# Exploring a minibinder's interface with a peroxiredoxin

The target was a thioredoxin-dependent peroxiredoxin from Alphaproteobacteria, one of a family of enzymes that reduce peroxides using a reactive cysteine.

Target sequence: MDGNFLPRYPLPVSSDVTEDRKMLEEGQKAPPFTMDSENGEVSLKDYAGKTLVLYFYPKDDTSGCTKEAIGFSEALDEFRAAGAEVLGVSKDKPAKHAKFREKHDLTVPLASDEEGEVIEAYGSWVEKSMYGKKYMGIDRSTFLIDKGGVVRKIWRKVRVPKHVETVLEEVRALNA

Starting minibinder, 64 residues: QYDFDFEDFIEAAKEFPSEDEVMDFFEDELSEFLEYIVDEEYYKEFKEEFKEFKKEVKEYFKEQ

Here is the predicted structure of the unmutated complex.
Amino acid sequence: MDGNFLPRYPLPVSSDVTEDRKMLEEGQKAPPFTMDSENGEVSLKDYAGKTLVLYFYPKDDTSGCTKEAIGFSEALDEFRAAGAEVLGVSKDKPAKHAKFREKHDLTVPLASDEEGEVIEAYGSWVEKSMYGKKYMGIDRSTFLIDKGGVVRKIWRKVRVPKHVETVLEEVRALNA
Amino acid sequence: QYDFDFEDFIEAAKEFPSEDEVMDFFEDELSEFLEYIVDEEYYKEFKEEFKEFKKEVKEYFKEQ
């Protein structure tokens, strides 16, 4: 029953104190990305001059992830009227995103981080434990990135209820 | 935080607005976790504990 993963710890450095790679913080530049999607590659630089709501979710077509995607889709016109685009990210392939979109009539853009590099760069690839077994998974999280590519607000350990409305409020405040 | 012991999660479940929201959250987390299961005996035990967890959540929200 012991987990198949050992916790990853930095090696102790006895005489060399180097700053560990820190968790992304508000006020820092958003880590760049290029990800595949249903409509080709999407990159952070494609959003230059626009506010971006970048959110990470565990897996297509699960209950809460579906409600989150529907919520962002239903509010997408309001986000755009407030000057923001929305992009959802999971490790699912573009073909699975297409099925997810068709099944639930989603309009929110979705991108695929199959290797997890972007999820990890945003600090959203975390160790979890379920019934005594350790594994790695995606932290439901959202990043509000301003027109200059600076992270202005971070939500981690997101609970889906009321989340879309909360993010929209922050976009409106930012761009007011 | 990311630790989903059913006993501890029952207490956390009371912070959700409804039974449906608890099940939404847990289904999402299970979708990743189940990809790691290779032990059928562990999976059987887990399923029984999950059944009991669902009953406890349902009872709590029924009394609200």

The site on the target had two neighboring parts. One ran from Pro58 and Lys59 through Thr62 into a helix bearing Ser63, Gly64, Cys65 and Lys67, with Arg140 nearby. The other was a hairpin of strands presenting Lys128, Met130, Lys133 and Tyr135, with Tyr131 in the connecting loop.

All structures and outcomes here were computed, not measured, and may be mistaken. Each variant carried mutations in the binder and was compared with the current lead, initially the starting design.

## The binder's second helix and its surroundings

The first variant combined E21I and S31Q. Binder Glu21 had rested against target Pro161, while the backbone of binder Ser31 had hydrogen-bonded to target Lys59. Predicted binding was reduced. The variant could not be placed reliably on the target, so neither mutation could be singled out, and the starting design remained the lead.

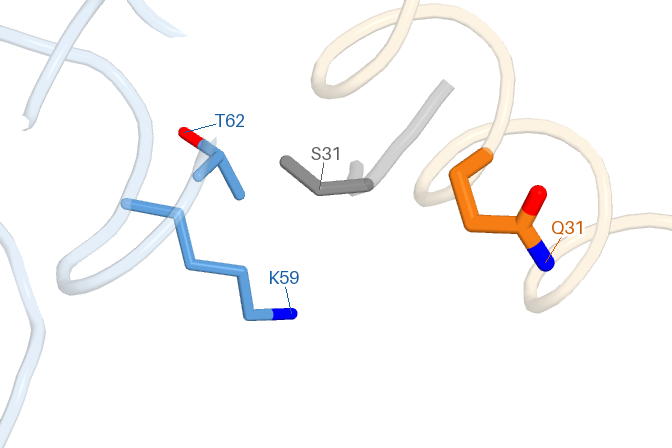
S31Q overlaid on the earlier pose, with the old side chain in gray, the new one in orange, and target Lys59 and Thr62 in blue. Dashes in these pictures mark polar contacts in a single prediction; a bond that most other predictions lack is treated as absent in the text.

Next came E27D with E49F. Binder Glu27 had touched target Ser63 and hydrogen-bonded to its backbone, and binder Glu49 had lain against target Tyr131. Predicted binding was essentially unchanged, and the lead stayed as it was. Although the binder shifted, both new residues kept those contacts, suggesting that a shorter carboxylate could still reach the target backbone.

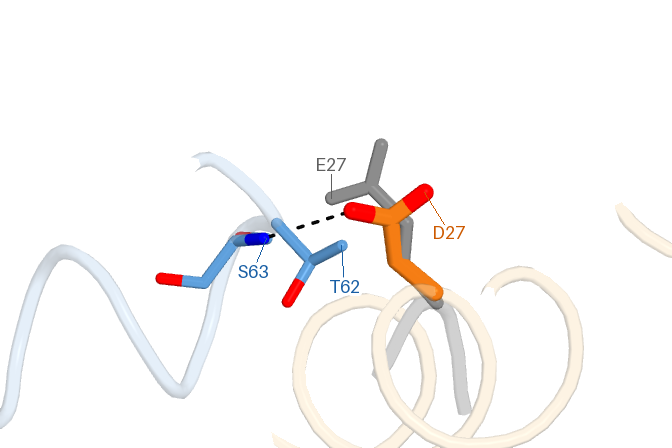
E27D beside target Thr62 and Ser63.

E35Y and Y42F were tried together. Binder Glu35 had formed a salt bridge with target Lys59. Binder Tyr42 had touched target Met1, Tyr131 and Lys133 and hydrogen-bonded to the backbone of target Met130 and Tyr131. Computed binding went down, and the pair was dropped. No dependable arrangement emerged, but losing either the charge or the tyrosine hydroxyl could have been responsible.

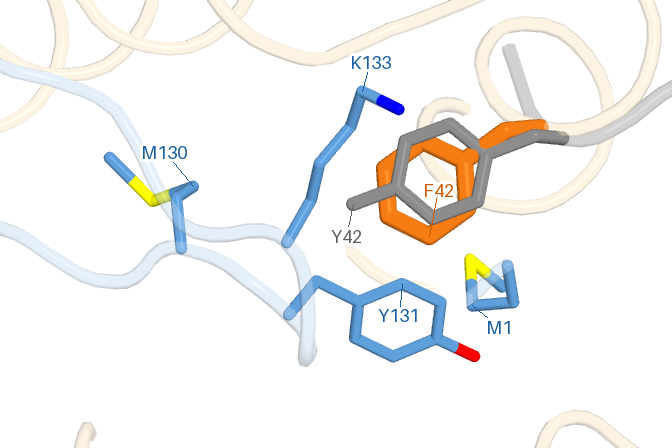
Y42F overlaid on the earlier pose, with target Met1, Met130, Tyr131 and Lys133.

D24E and D28I altered two acids near the target's cysteine. Binder Asp24 had hydrogen-bonded to target Ser63 and paired with target Lys67. Binder Asp28 had engaged the target through Thr62, the backbone from Ser63 to Cys65, and a salt bridge with Arg140. The predicted effect was negative, and neither mutation was kept. The new geometry was uncertain. Backbone NH groups at the start of a helix suit a carboxylate, and isoleucine cannot accept their hydrogen bonds, so D28I was a plausible cause, though it was not tested alone.

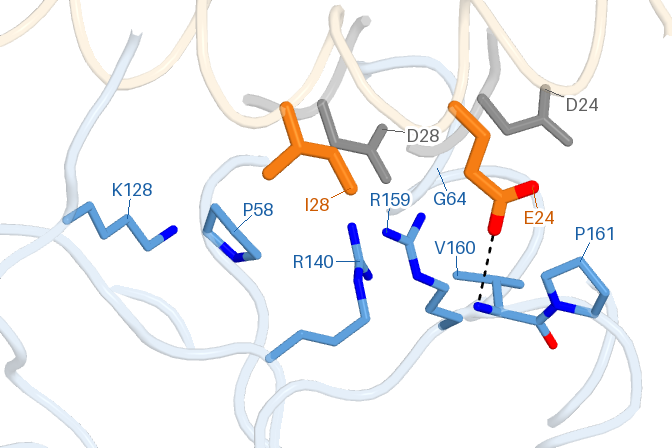
D28I and D24E, with target residues including Pro58, Gly64, Lys128 and Arg140.

Another variant paired F25Y with E35D. Binder Phe25 had leaned on target Arg159, and binder Glu35 had paired with target Lys59. The modelled interface improved, making this the current lead. Binder Tyr25 still met target Arg159, while binder Asp35 kept the salt bridge, nestled against the lysine and made a backbone hydrogen bond to target Arg8. The binder also shifted, bringing its Asp20 into a salt bridge with target Lys67. Keeping the charge on a shorter side chain may have helped, but the effects of the two mutations could not be separated.

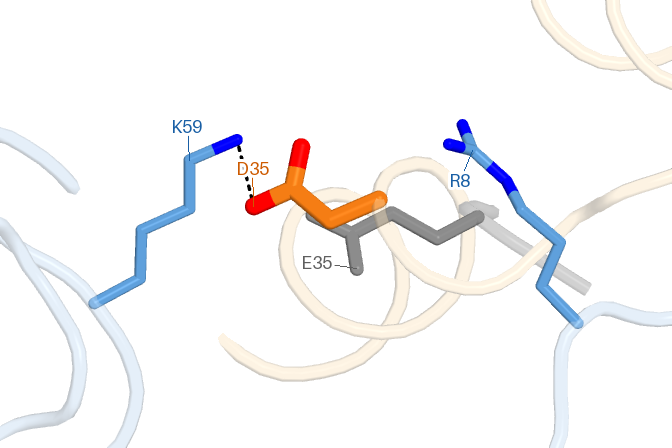
E35D with target Arg8 and Lys59.

## The loops flanking the second helix

V38T changed a binder loop residue that had touched target Pro7 and Arg8 and shared a backbone hydrogen bond with target Leu6. Computed binding went up, and the mutation was carried forward. Binder Thr38 had no consistent partner on the target, but in the shifted complex binder Tyr25 reached target Tyr131. Threonine resembles valine in shape and tolerates water better, so it may have favored an arrangement with this loop exposed. The local contacts alone did not explain the gain.

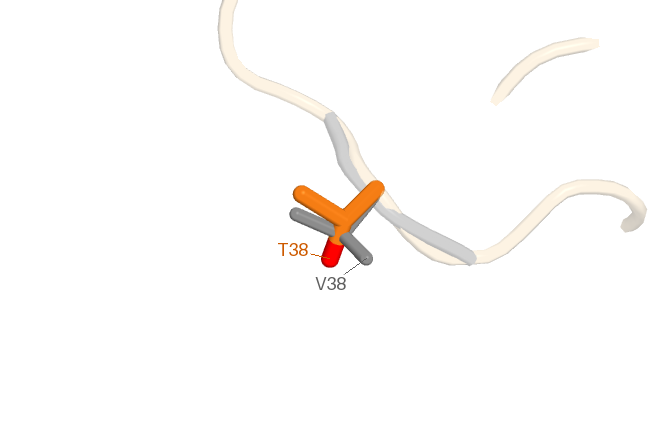
V38T with the old binder overlaid on the new pose and no target residue near enough to draw.

F16Y added a hydroxyl to binder Phe16, which had only grazed target Tyr131. This mutation was expected to reduce affinity greatly and was discarded. Binder Tyr16 settled against target Arg159 and Pro161, while binder Phe4 lost target Lys133 and Tyr135, and binder Phe9 lost target Tyr131. The new contacts apparently came at the expense of more useful aromatic packing on the hairpin.

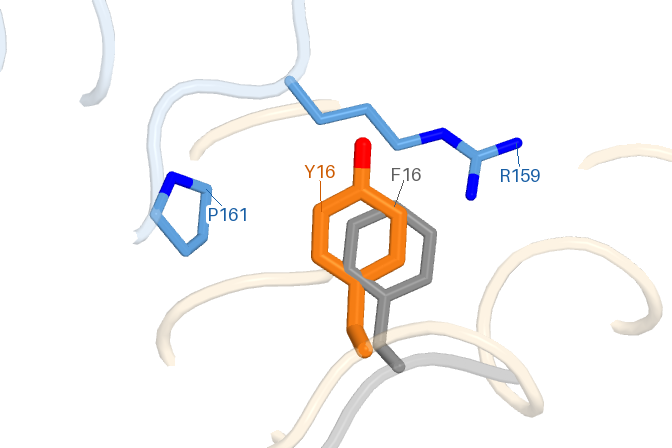
F16Y with target Arg159 and Pro161, the old binder overlaid on the new pose.

## The center of the site and its borders

D28F and E32H replaced two acids with rings. Binder Asp28 had held its polar network around target Cys65 and Arg140. Binder Glu32 had paired with target Lys128, touched target Pro58, Gly137 and Ile138, and hydrogen-bonded to that isoleucine's backbone. Predicted binding was sharply reduced, so the lead stood. No trustworthy complex was obtained. Like isoleucine, phenylalanine at position 28 would be unable to supply the aspartate's hydrogen bonds, although the histidine may also have contributed.

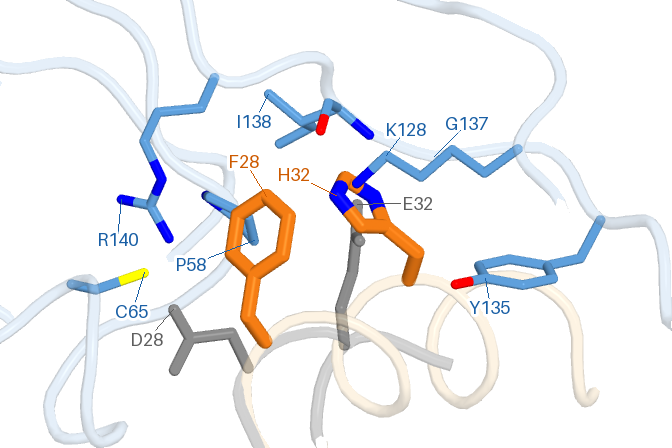
D28F and E32H overlaid on the earlier pose, with target residues including Pro58, Cys65, Lys128 and Arg140.

In the variant with E7D and L30F, binder Glu7 had lacked a regular target contact, whereas binder Leu30 had sat against target Met130. The modelled interface deteriorated, and both mutations were left behind. Binder Asp7 likewise found no partner, and binder Phe30 still met the methionine. These contacts did not explain the loss, though a bulkier ring or aspartate's weaker preference for helices might have mattered.

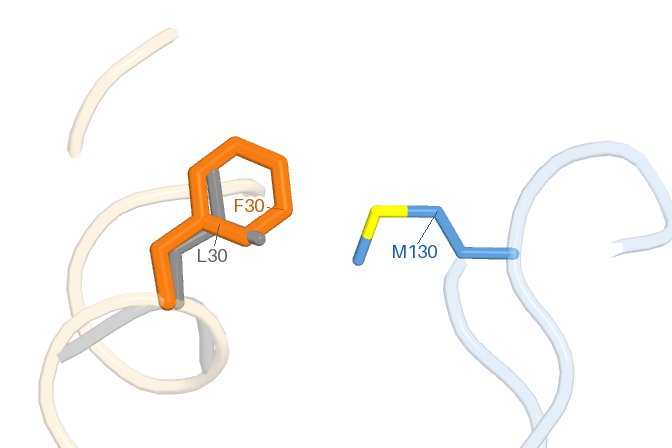
L30F beside target Met130, the old binder overlaid on the new pose.

Y2I was then combined with E32A. Binder Tyr2 had just brushed target Lys134, while binder Glu32 had made its salt bridge to target Lys128 and its contacts with target Pro58, Gly137 and Ile138. Predicted binding was greatly improved, and this variant became the current lead. Binder Ile2 lay against target Tyr135, binder Ala32 retained only target Pro58, and binder Ser31 gained hydrogen bonds to target Lys59. Burying a carboxylate means stripping away water, a cost that the glutamate's interactions may not have repaid. The isoleucine's new hydrophobic contact could equally have driven the gain.

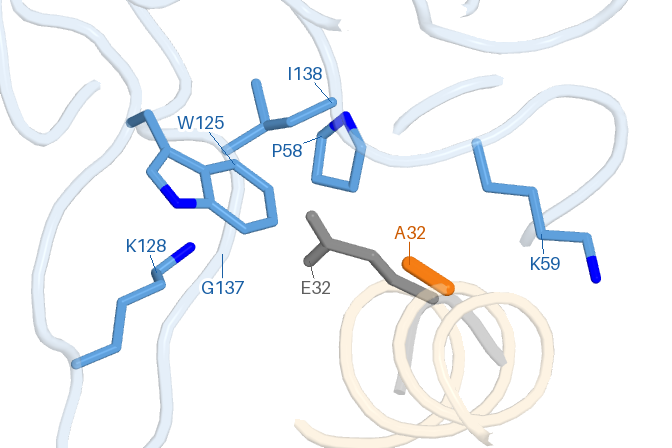
E32A among target Pro58, Lys59, Trp125, Lys128, Gly137 and Ile138.

E27L was tested alone. Binder Glu27 had touched target Thr62 and hydrogen-bonded to the backbone of target Ser63. Computed binding went down steeply, and the glutamate was retained. The variant's position on the target was unresolved. Since aspartate had been tolerated here earlier, this position probably needed a hydrogen-bond acceptor more than a particular length.

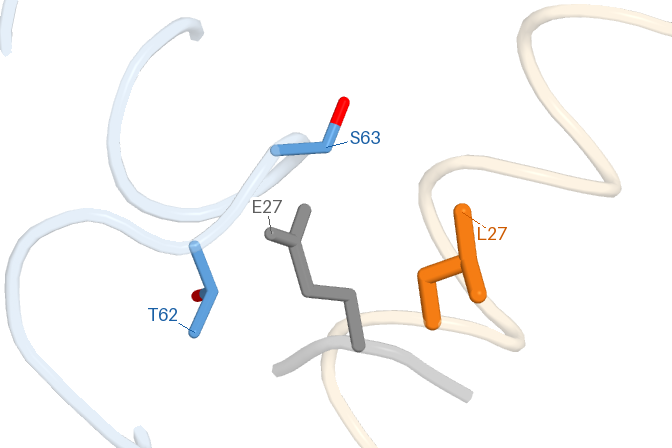
E27L near target Thr62 and Ser63.

## The target's hairpin and the surrounding charges

F4K came with D35A. Binder Phe4 had covered target Lys133 and Tyr135, and binder Asp35 had paired with target Lys59 while sitting near the like charge of target Asp92. The predicted effect was negative, leaving the lead in place. In the shifted complex, binder Lys4 had no lasting contact and binder Ala35 scarcely reached target Lys59. Lost packing and charge pairing may have outweighed both the relief from repulsion and a new salt bridge between binder Asp5 and target Lys133.

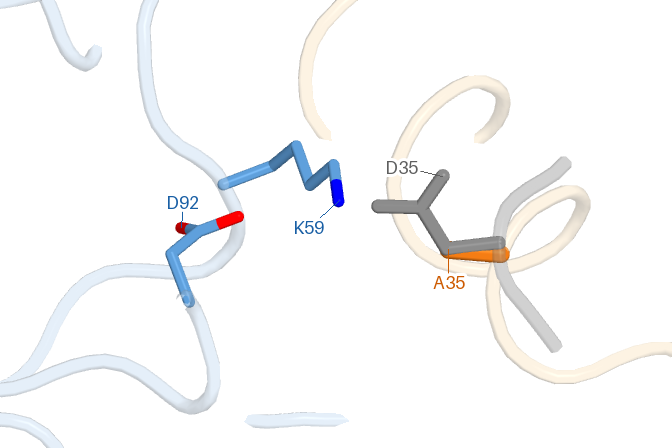
D35A with target Lys59 and Asp92.

A12S and E29Y both faced the hairpin. Binder Ala12 had touched target Tyr131, while binder Glu29 had paired with target Lys128, lain along target Met130 and hydrogen-bonded to target Tyr135. The modelled interface deteriorated severely, and the variant was set aside. Its contacts could not be assigned with confidence. Exchanging a well-connected acid for a large neutral ring was a likely cause, although the serine could not be cleared.

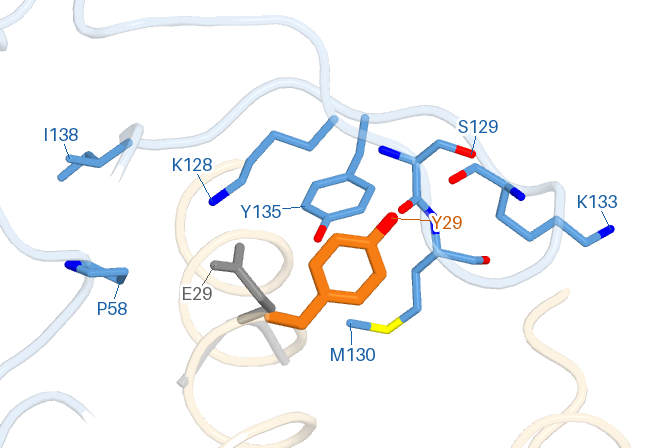
E29Y overlaid on the earlier pose, with target residues including Lys128, Met130 and Tyr135.

F16Y appeared again, now with Y36T. Binder Phe16 had lightly touched target Tyr131, and binder Tyr36 had rested on target Trp125. The pair was expected to reduce affinity greatly and was not adopted. Binder Tyr16 again met target Arg159, binder Thr36 had no stable partner, and binder residues 2 to 4 lost hairpin contacts. Because F16Y alone had produced a similar loss, the cost of Y36T remained unknown.

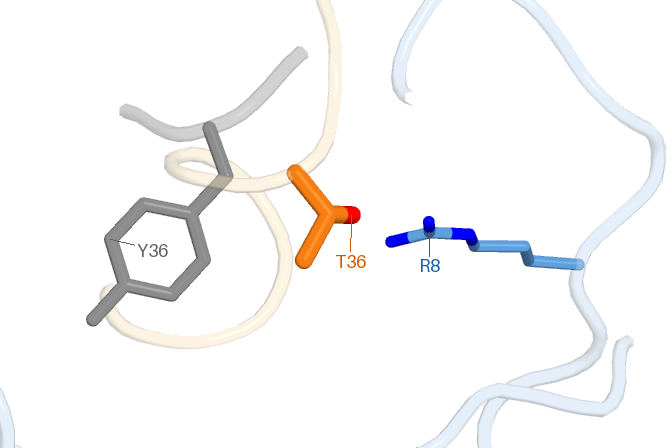
Y36T with target Arg8, the old binder overlaid on the new pose.

F4M replaced the binder ring that had spanned target Lys133 and Tyr135. Predicted binding was reduced, so the phenylalanine stayed. Binder Met4 reached only the tyrosine. Consistent with the earlier lysine variant, a broad, flat ring seemed to cover this surface better than a flexible chain.

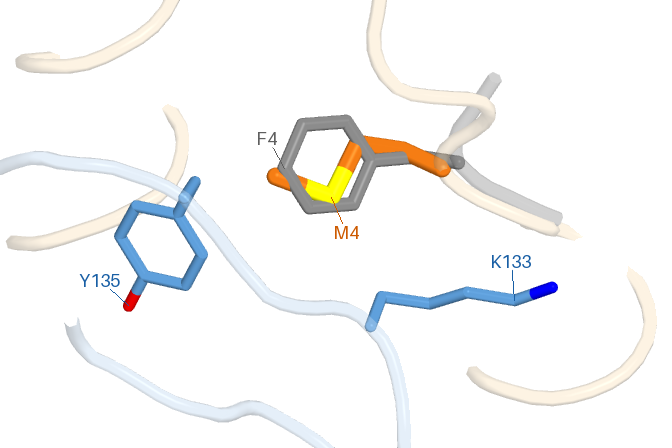
F4M beside target Lys133 and Tyr135.

D5Q and D24N turned two acids into amides. Binder Asp5 had made no persistent contact, while binder Asp24 had hydrogen-bonded to target Ser63 and formed a salt bridge with target Lys67. Computed binding went down markedly, and the lead was kept. Binder Gln5 skimmed target Lys133, and binder Asn24 hydrogen-bonded to both of the aspartate's partners but could not form the salt bridge. This suggested that charge mattered at position 24, though D5Q may have shared responsibility.

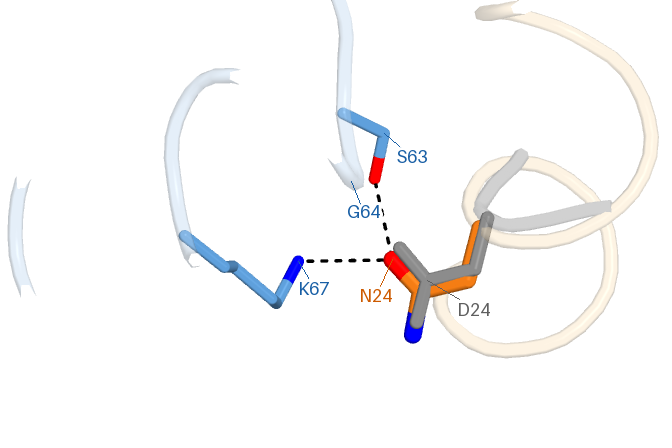
D24N with target Ser63, Gly64 and Lys67.

I2L was paired with E29N. Binder Ile2 had touched target Tyr135, and binder Glu29 had linked target Lys128, Met130 and Tyr135. The predicted effect was strongly negative, and neither mutation was carried forward. No convincing placement was found. Asparagine, like tyrosine before it, removed the charge facing the lysine, a possible common cause, although neither variant changed position 29 alone.

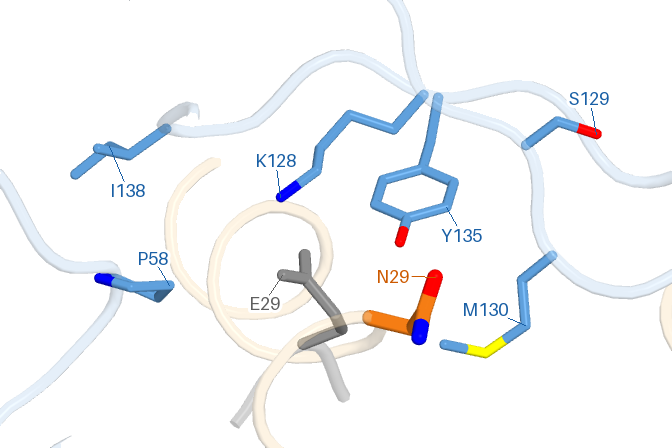
E29N overlaid on the earlier pose, with target residues including Lys128, Met130 and Tyr135.

E49Y changed a residue in the binder's third helix that had no sustained target contact in the current lead. Predicted binding was greatly reduced, and the mutation was rejected. The variant had no reliable bound arrangement, and the contacts offered no explanation. Phenylalanine had been tolerated here in an earlier background, so aromatic character alone was unlikely to account for the result.

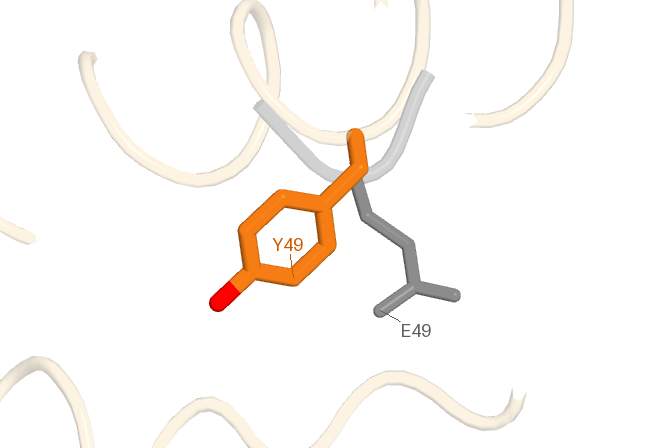
E49Y overlaid on the earlier pose, with no target residue near enough to draw.

## The interface as a whole

The best design carried Y2I, F25Y, E32A, E35D and V38T. Its predicted binding was far better than that of the starting design, and its interface was modelled with confidence.

Final sequence: QIDFDFEDFIEAAKEFPSEDEVMDYFEDELSAFLDYITDEEYYKEFKEEFKEFKKEVKEYFKEQ

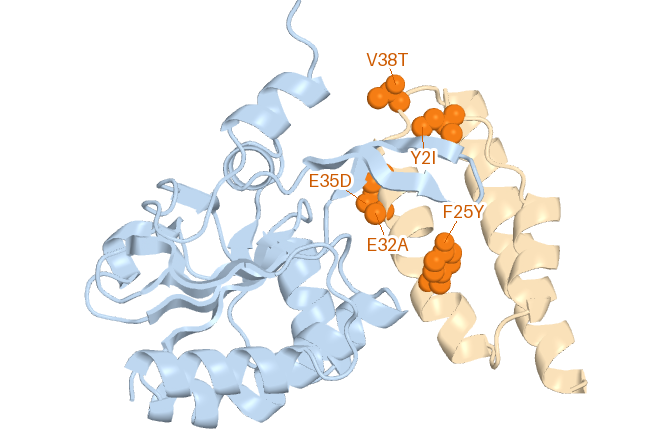
The final complex, with the target in pale blue, the binder in pale orange, and side chains that differ from the start as orange spheres.

The predictions favored a binder helix with carefully placed acids. Binder Asp28 met the backbone at the start of the target's cysteine-bearing helix and paired with target Arg140, while an acid at position 27 met the backbone of target Ser63. Binder Asp20 and Asp24 faced target Lys67, binder Glu29 faced target Lys128, and binder Asp35 faced target Lys59. Most of the evidence for these acids came from contacts and paired mutations. Not every salt bridge was needed, since a small alanine at position 32 was favored together with isoleucine at position 2.

On the hairpin, the predictions favored hydrophobic cover: binder Ile2, Phe4 and Phe33 against target Tyr135, and binder Phe9, Tyr25, Phe26 and Leu30 around target Met130. They also preferred threonine to valine in the binder loop at position 38. They argued against removing the binder's carboxylates at 24, 27, 28, 29 or 35, replacing its ring at 4 with a flexible chain, or introducing tyrosine at 16 or 49.